# Redesigning a minibinder for a Bacillota response regulator

The target was a response regulator transcription factor from Bacillota.

Target sequence: MIRVVIAEDHHIVREGLRVLLERTGEIEIVGEADDGEKALRLIKRLRPDVALIDIVMPAFNGNQLLVKLKELNLPTIPIVLSMYSEPEVVREALKNGARGYLLKSSVFQELMIAIRACLNNETYLSPAISQLLVEDYITEKESLSRSLTPRESELLQLIVKGYKNREIAERMMIALKTVENHRANIMKKLNVTNTAELIVTAVKEGIVKLDE

Starting minibinder: SEEEERRRRAVRRLFERMEERLAELAGERPPEEAMDEVQEEGVREALRLGLAEEDDEDEARQHFRWFLDFFRELAQ

Here is the predicted structure of the unmutated complex.
């Protein structure tokens, strides 16, 4: 049984990871923490094989936890599981001693693959993370005018006009999930995190006109 | 704490209902449509129960997708 501590402040995520990992029959969740300081205390006491760490936690964040684990030379293998893919965030985590970095959107089998790889003294990165690091490394300048596809442009115009996802799906004759995927892709391309920022950026950069 | 434990139980029951719901829709809908429907049902229920906030909605949706993908693969 691989012994794991989860350091995550979102209760849905924390409990969901516990349920999923314990169902594998290979993982025992020996502790949970909702901040980095509590996580550090548990790791020092319980000496798990792996710590699953969210970078963004209140007060004592995941990077501070990584630094402390490295400073104390603890044998526990830190694997970051995060919603964030920005190259600076990933690079900092790796520099601070993370042995793996996965997007929370990764399929569950990838997490088990990552755990096994890290236990075999390898570093694991989600393919999506690897792609972003390579792109960042070879790209010197990033432009907000990274081209939107014609479909993404059409969808963005409807978002700015205030249509809801279901109304957009109907007007564009696509699945609601496809609308959500396009919305996520647009937000990524424009480097924004919510609808208000998306609308402001789209109008400010001249990508969408408010003209009727 | 007792509040934390109640939240854990509520989340666990929600996942169990979502798993059951996915099984109910199997054979009635294409798998992708069943996944989308159960995912949205889970988000609405999490908001109703106070297990998620409107600010967290997209994050909760993504996490529920993880769990549904996992449940679907176990059923095969």
């Amino acid at each position: 049984m691989i012994r794991v501590v989860i350091a995550e402040d979102h209760h849905i995520v924390r409990e969901g990871l516990r349920v999923l990992l314990e169902r594998t029959g290979e993982i025992e969740i020996v502790g949970e923490a909702d901040d980095g300081e509590k996580a550090l205390r548990l790791i020092k006491r319980l000496r798990p094989d792996v710590a699953l760490i969210d970078i963004v936690m209140p007060a004592f964040n995941g990077n501070q936890l990584l630094v402390k684990l490295k400073e104390l030379n603890l044998p526990t293998i830190p694997i970051v599981l995060s919603m964030y893919s920005e190259p600076e965030v990933v690079r900092e985590a790796l520099k601070n001693g993370a042995r793996g970095y996965l997007l929370k959107s990764s399929v569950f089998q990838e997490l088990m693959i990552a755990i096994r790889a890290c236990l075999n003294n390898e570093t694991y990165l989600s393919p999506a993370i690897s792609q972003l690091l390579v792109e960042d490394y070879i790209t010197e300048k990033e432009s907000l005018s990274r081209s939107l596809t014609p479909r993404e442009s059409e969808l963005l115009q409807l978002i700015v006009k205030g249509y809801k996802n279901r109304e957009i799906a109907e007007r564009m004759m696509i699945a609601l999930k496809t609308v959500e995927n396009h919305r996520a892709n647009i937000m990524k391309k424009l480097n924004v995190t919510n609808t208000a920022e998306l609308i402001v950026t789209a109008v400010k950069e001249g990508i969408v006109k408010l003209d009727e | 704490s007792e509040e934390e434990e109640r939240r854990r139980r509520a989340v666990r029951r929600l996942f169990e209902r979502m798993e059951e719901r996915l099984a109910e829709l199997a054979g009635e809908r294409p798998p992708e449509e069943a996944m989308d429907e159960v995912q949205e049902e889970g988000v609405r229920e999490a908001l109703r129960l106070g297990l998620a906030e409107e600010d967290d909605e997209d994050e909760a949706r993504q996490h529920f997708r993880w769990f549904l993908d996992f449940f679907r693969e176990l059923a095969q």

Every structure and binding outcome here was computed by a model, and none was measured.

## Along helix 3

The predicted affinity conferred by R61K about equaled that of the starting design. Neither arginine nor lysine made steady contact with the target from this spot on the binder's helix 3, which probably explains the indifference. The starting design remained the parent, the best design so far and the base for the next variant.

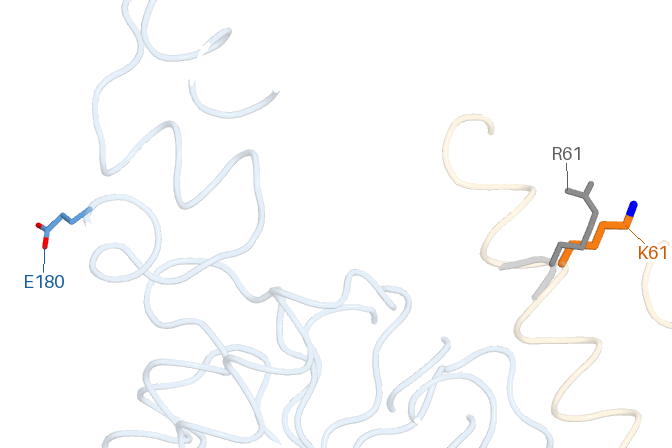
R61K near target E180, with the old side chain in gray, the new one in orange and the target in blue. Each close-up shows one of several predicted models, with close polar atoms joined by dashes; the description keeps to bonds found in a majority of the models.

D56Y, when placed in the parent, left modelled binding roughly where it was. The aspartate had only grazed target H10, whereas tyrosine packed against it. Losses elsewhere, including binder E4's salt bridge to target R14, may have offset that gain. D56 stayed.

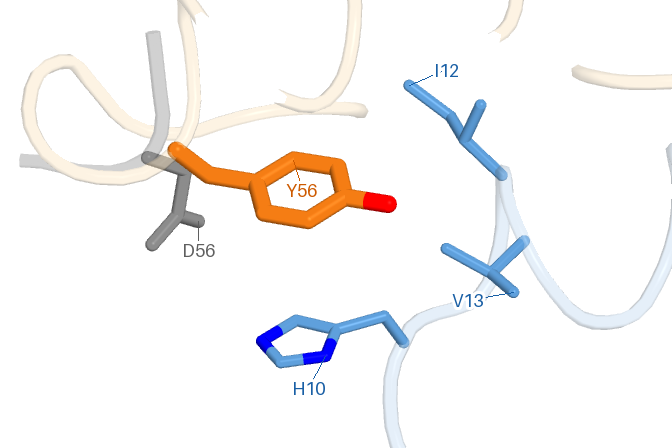
D56Y with target H10, I12 and V13.

Against the parent, the F70Y variant won on predicted affinity. Tyrosine kept phenylalanine's packing on target L20 and F108 and also reached Q109. A ring with a polar tip plausibly suits a spot where hydrophobic and polar surfaces meet. This became the parent.

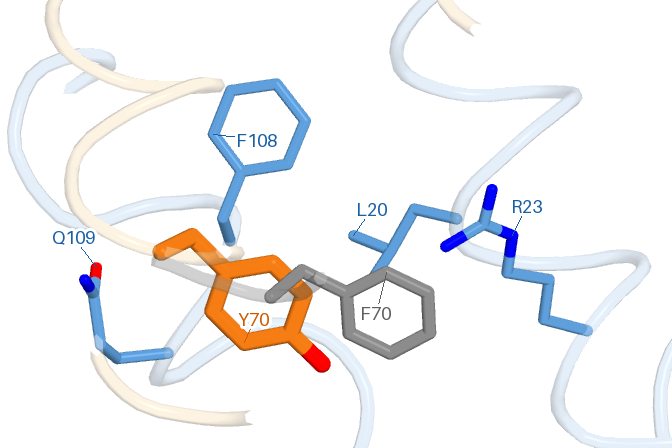
F70Y with target L20, R23, F108 and Q109.

## Helix 1, the loop and the helix 3 aromatics

For R7M with L51E, the computed effect on binding was unfavorable. On helix 1, R7 had packed on target H11, but methionine found no steady partner. In the loop, glutamate packed on H11, which leucine had only brushed. Losing the arginine or putting a charge near hydrophobic target I12 could each have been costly, and neither mutation was kept.

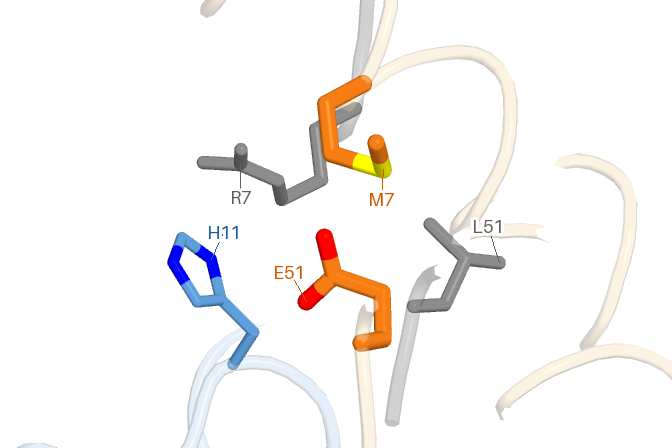
L51E and R7M with target H11.

The predicted affinity conferred by R8E, E59D and F64N trailed the parent's by a wide margin. The model could not place this variant confidently, so its contacts are unknown. In the parent, binder R8 formed salt bridges with target E15 and E32, while binder E59 and F64 packed on target H10 and I12, respectively. Charge repulsion at position 8 and lost hydrophobic packing at 64 are both plausible causes. The set was dropped.

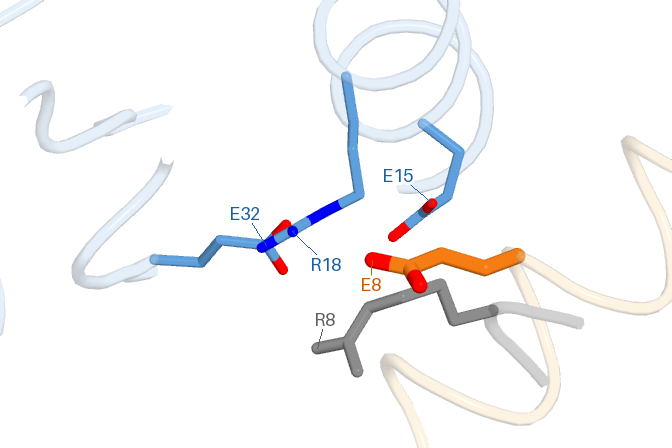
R8E with target E15, R18 and E32, with the variant laid onto the earlier design's pose.

R7W and F67N, when placed in the parent, shifted modelled binding sharply for the worse. Again, no reliable pose emerged. Binder R7 had rested on target H11, and binder F67 on target F108. Tryptophan may have fitted poorly, or small, polar asparagine may have left a gap in the hydrophobic face. Both were discarded.

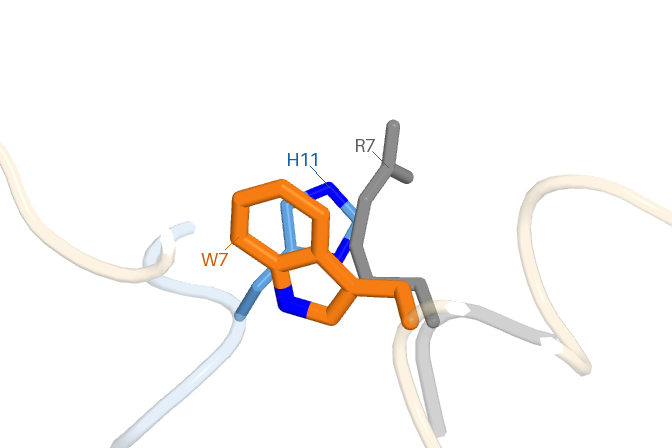
R7W with target H11.

## Facing the target helix from I12 to R23

Against the parent, the H63I variant came out ahead on predicted affinity. Histidine had packed on target V13, while isoleucine settled against G16, L17 and L20. Glycine leaves room on a helix surface, and a branched hydrocarbon probably suited that leucine-flanked space better than a polar ring. I63 was carried forward.

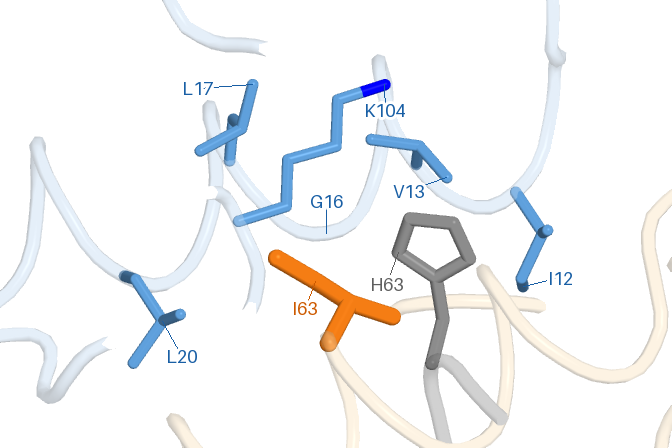
H63I with target I12, V13, G16, L17, L20 and K104.

For R8I with V11L, the computed effect was favorable. Isoleucine gave up arginine's salt bridges to target E15 and E32 but still packed on E15 and R18, without putting a positive charge beside R18. Leucine retained valine's contacts with target I12 and E15, and binder R7 gained a salt bridge to E15. Relief of repulsion may have helped, though neither mutation was tested alone. Both entered the parent.

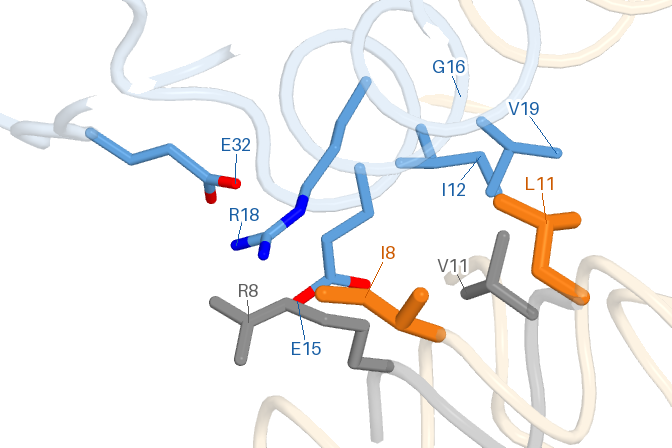
R8I and V11L with target I12, E15, G16, R18, V19 and E32.

The predicted affinity conferred by E19R fell below the parent's. The binder's glutamate had formed a salt bridge with target R23, and arginine put a like charge there instead. Binder E16 picked up a bridge to R23, apparently without making up the loss. E19 stayed.

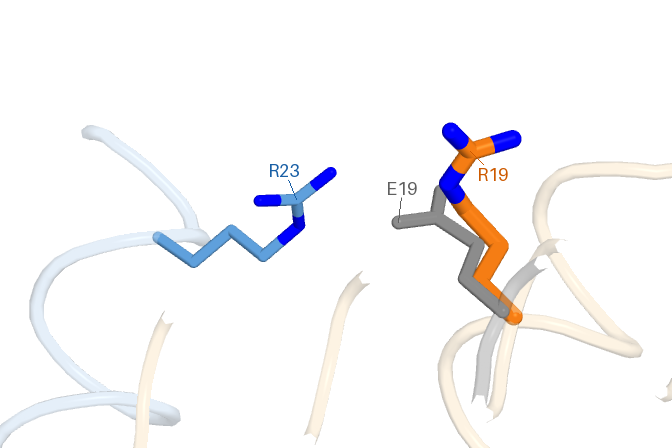
E19R with target R23.

## Around target I12 and the K104 loop

L51W, Q62L and F71L, when placed together in the parent, shifted modelled binding favorably. Binder L51 had made a backbone hydrogen bond to target H11, whereas tryptophan packed on I12 and hydrogen-bonded to E15. Leucine at 62 kept glutamine's packing on target K104 but lost the S105 contact and the hydrogen bond to K104's backbone. Position 71 went from no steady contact to skimming target R23. Covering I12 with a large ring is a plausible benefit, but the credit cannot be divided. All three were kept.

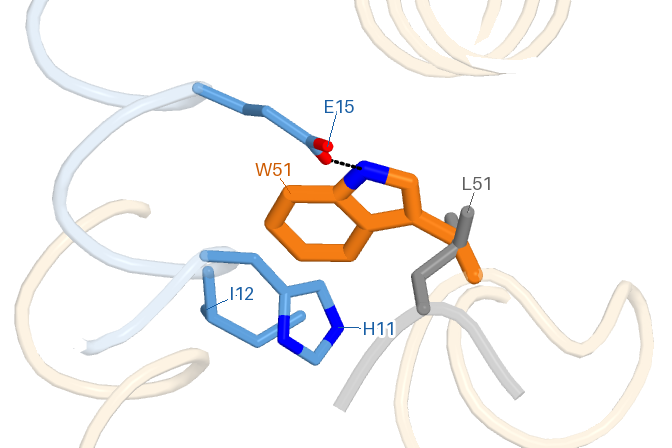
L51W with target H11, I12 and E15.

Against the parent, the variant with E4D, E59D and E73A won on predicted affinity. Position 4 had no steady contact before or after. The shorter acid at 59 let go of target H10 but stayed on I12 and V13, and alanine at 73 touched target Q109 without glutamate's hydrogen bond. Binder W66 gained packing on target V13, and binder D69 on target V107. These small shifts do not clearly explain the gain. The variant became the parent.

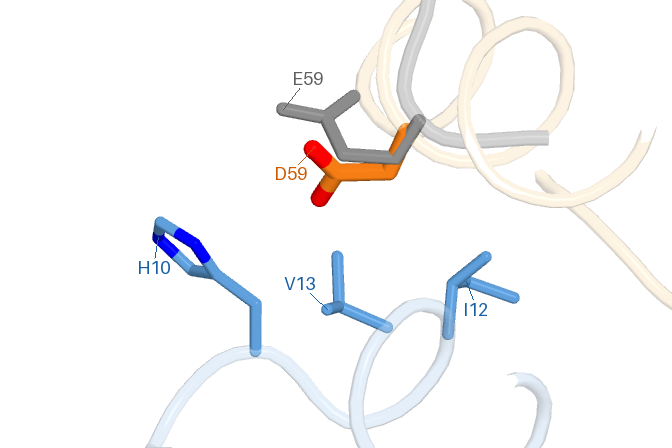
E59D with target H10, I12 and V13.

For I8R with I63H, which restored two starting residues, the computed effect was strongly unfavorable. The binder shifted its pose. Arginine regained the salt bridge to target E32, but traded isoleucine's packing on E15, R18 and V19 for a like charge near R18. Histidine touched target I12 and V13 rather than I12 and G16. The result fitted the earlier preference for isoleucine at 63, though the arginine may share the blame. Both isoleucines stayed.

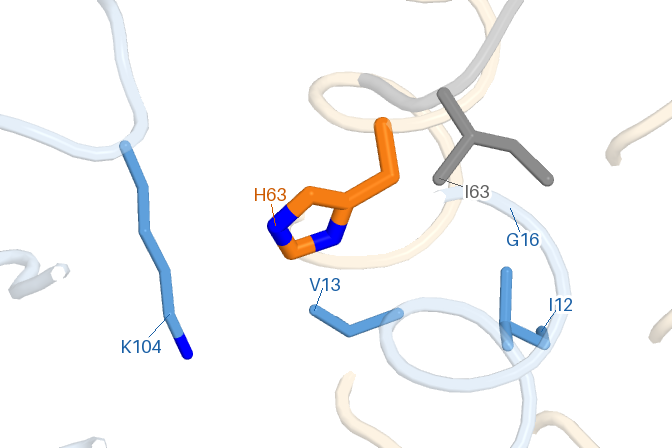
I63H with target I12, V13, G16 and K104.

## Beside target V107

The predicted affinity conferred by D69E roughly matched the parent's. Both acids packed on target V107, so the extra methylene seemed to matter little. D69 was retained.

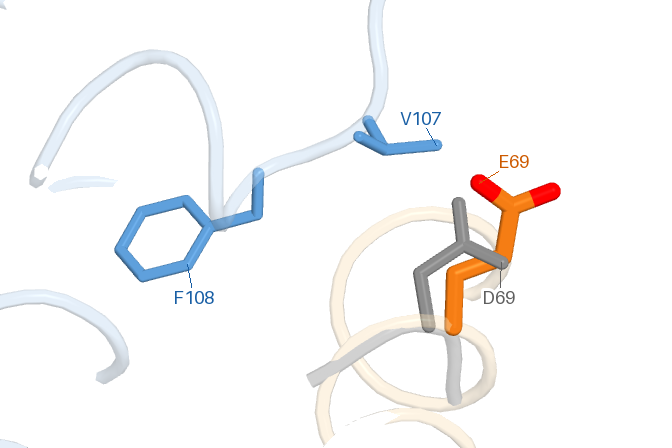
D69E with target V107 and F108.

D69K, when placed in the parent, shifted modelled binding far in the unfavorable direction. The V107 packing gave way to a backbone hydrogen bond with target Q109, while binder I63 lost target I12 and binder W66 lost target V13. The position seemed to prefer an acid, although no salt bridge accounted for that. The lysine was rejected.

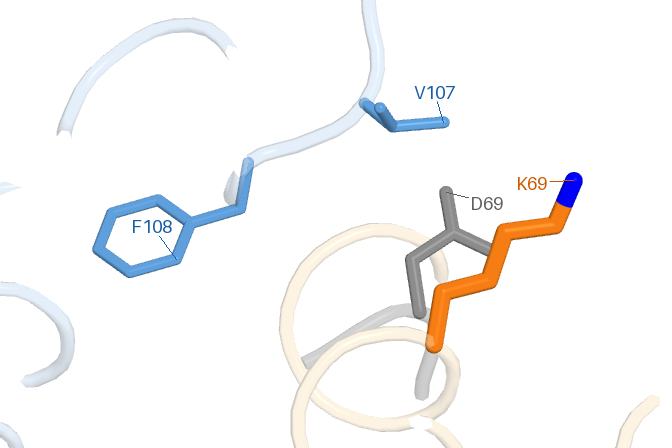
D69K with target V107 and F108.

## From target H11 to R23

Against the parent, the variant with R12W, F15L and E19D lost heavily on predicted affinity. Tryptophan packed on target V19 and R23 but forfeited arginine's salt bridge to E22. Leucine scarcely reached target V19 and L20, which phenylalanine had covered, and aspartate fell short of glutamate's bridge to R23. The shorter side chains probably could not span the gap, though no single mutation can be blamed. None was kept.

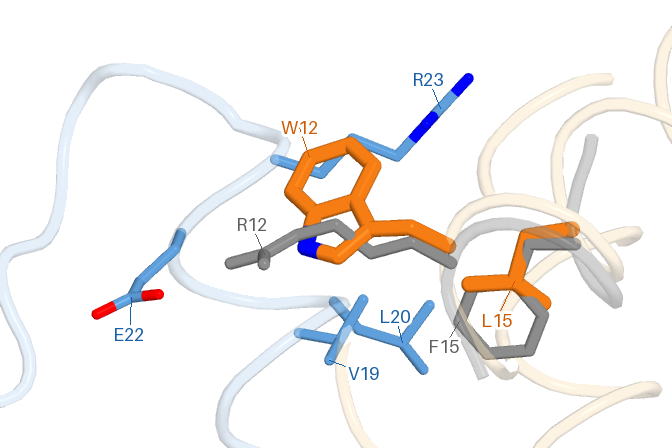
R12W and F15L with target V19, L20, E22 and R23.

For R7Q, L62F and F67Y together, the computed effect was also strongly unfavorable. Glutamine still packed on target E15 but lost arginine's salt bridge to it and hydrogen bond to H11. Phenylalanine at 62 added target V13 to the K104 contact. Tyrosine at 67 hydrogen-bonded to target R23 but left L20, and binder W66 lost its hydrogen bond to the target K104 backbone. The new contacts apparently did not repay these losses, and the parent stood.

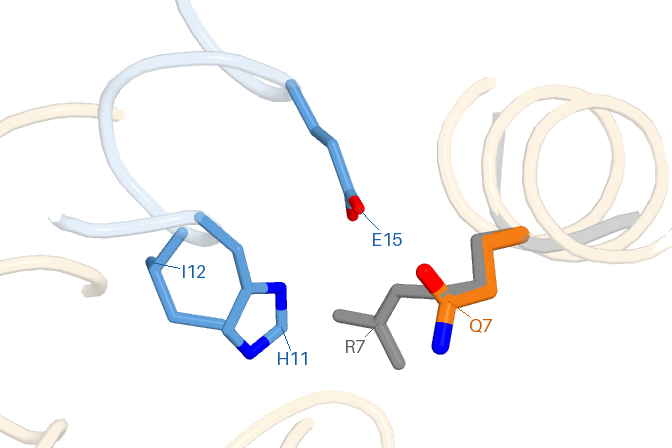
R7Q with target H11, I12 and E15.

## What this target wants from a binder

The best design overall carried E4D, R8I, V11L, L51W, E59D, Q62L, H63I, F70Y, F71L and E73A. It was predicted to bind far better than the starting design, with a confidently modelled interface.

Final sequence: SEEDERRIRALRRLFERMEERLAELAGERPPEEAMDEVQEEGVREALRLGWAEEDDEDDARLIFRWFLDYLRALAQ

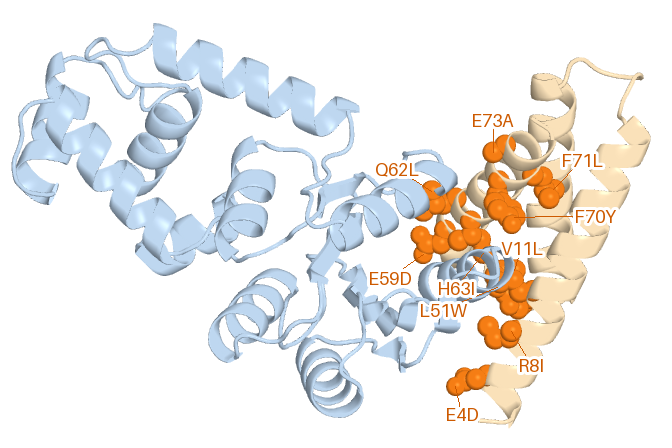
The final complex, with the target in pale blue, the binder in pale orange and side chains that differ from the start as orange spheres.

The predictions favor hydrophobic coverage of the target helix from I12 to L20. On the binder, I8, L11 and F15 covered target V19, W51 and I63 covered target I12, and F67 covered target L20. Binder W66, never mutated, packed on target V13, L17, L20, K104 and F108 while hydrogen-bonding to the K104 and S106 backbone. Single mutations give the clearest support for isoleucine at 63 and tyrosine at 70, which ended up against target R23 and F108.

Around that core, the predictions favor complementary charges with enough reach: binder R7 for target E15, binder R12 for target E22, and binder E19 for target R23. Position 69 took either acid, and the changes tried at 56 and 61 made little difference.

The clearest things to avoid are arginine at 19 and lysine at 69. Replacing binder R7, F15, F64 or F67, or putting a charge back at 8, also accompanied weaker predicted binding, but always alongside other mutations, so those warnings are less certain.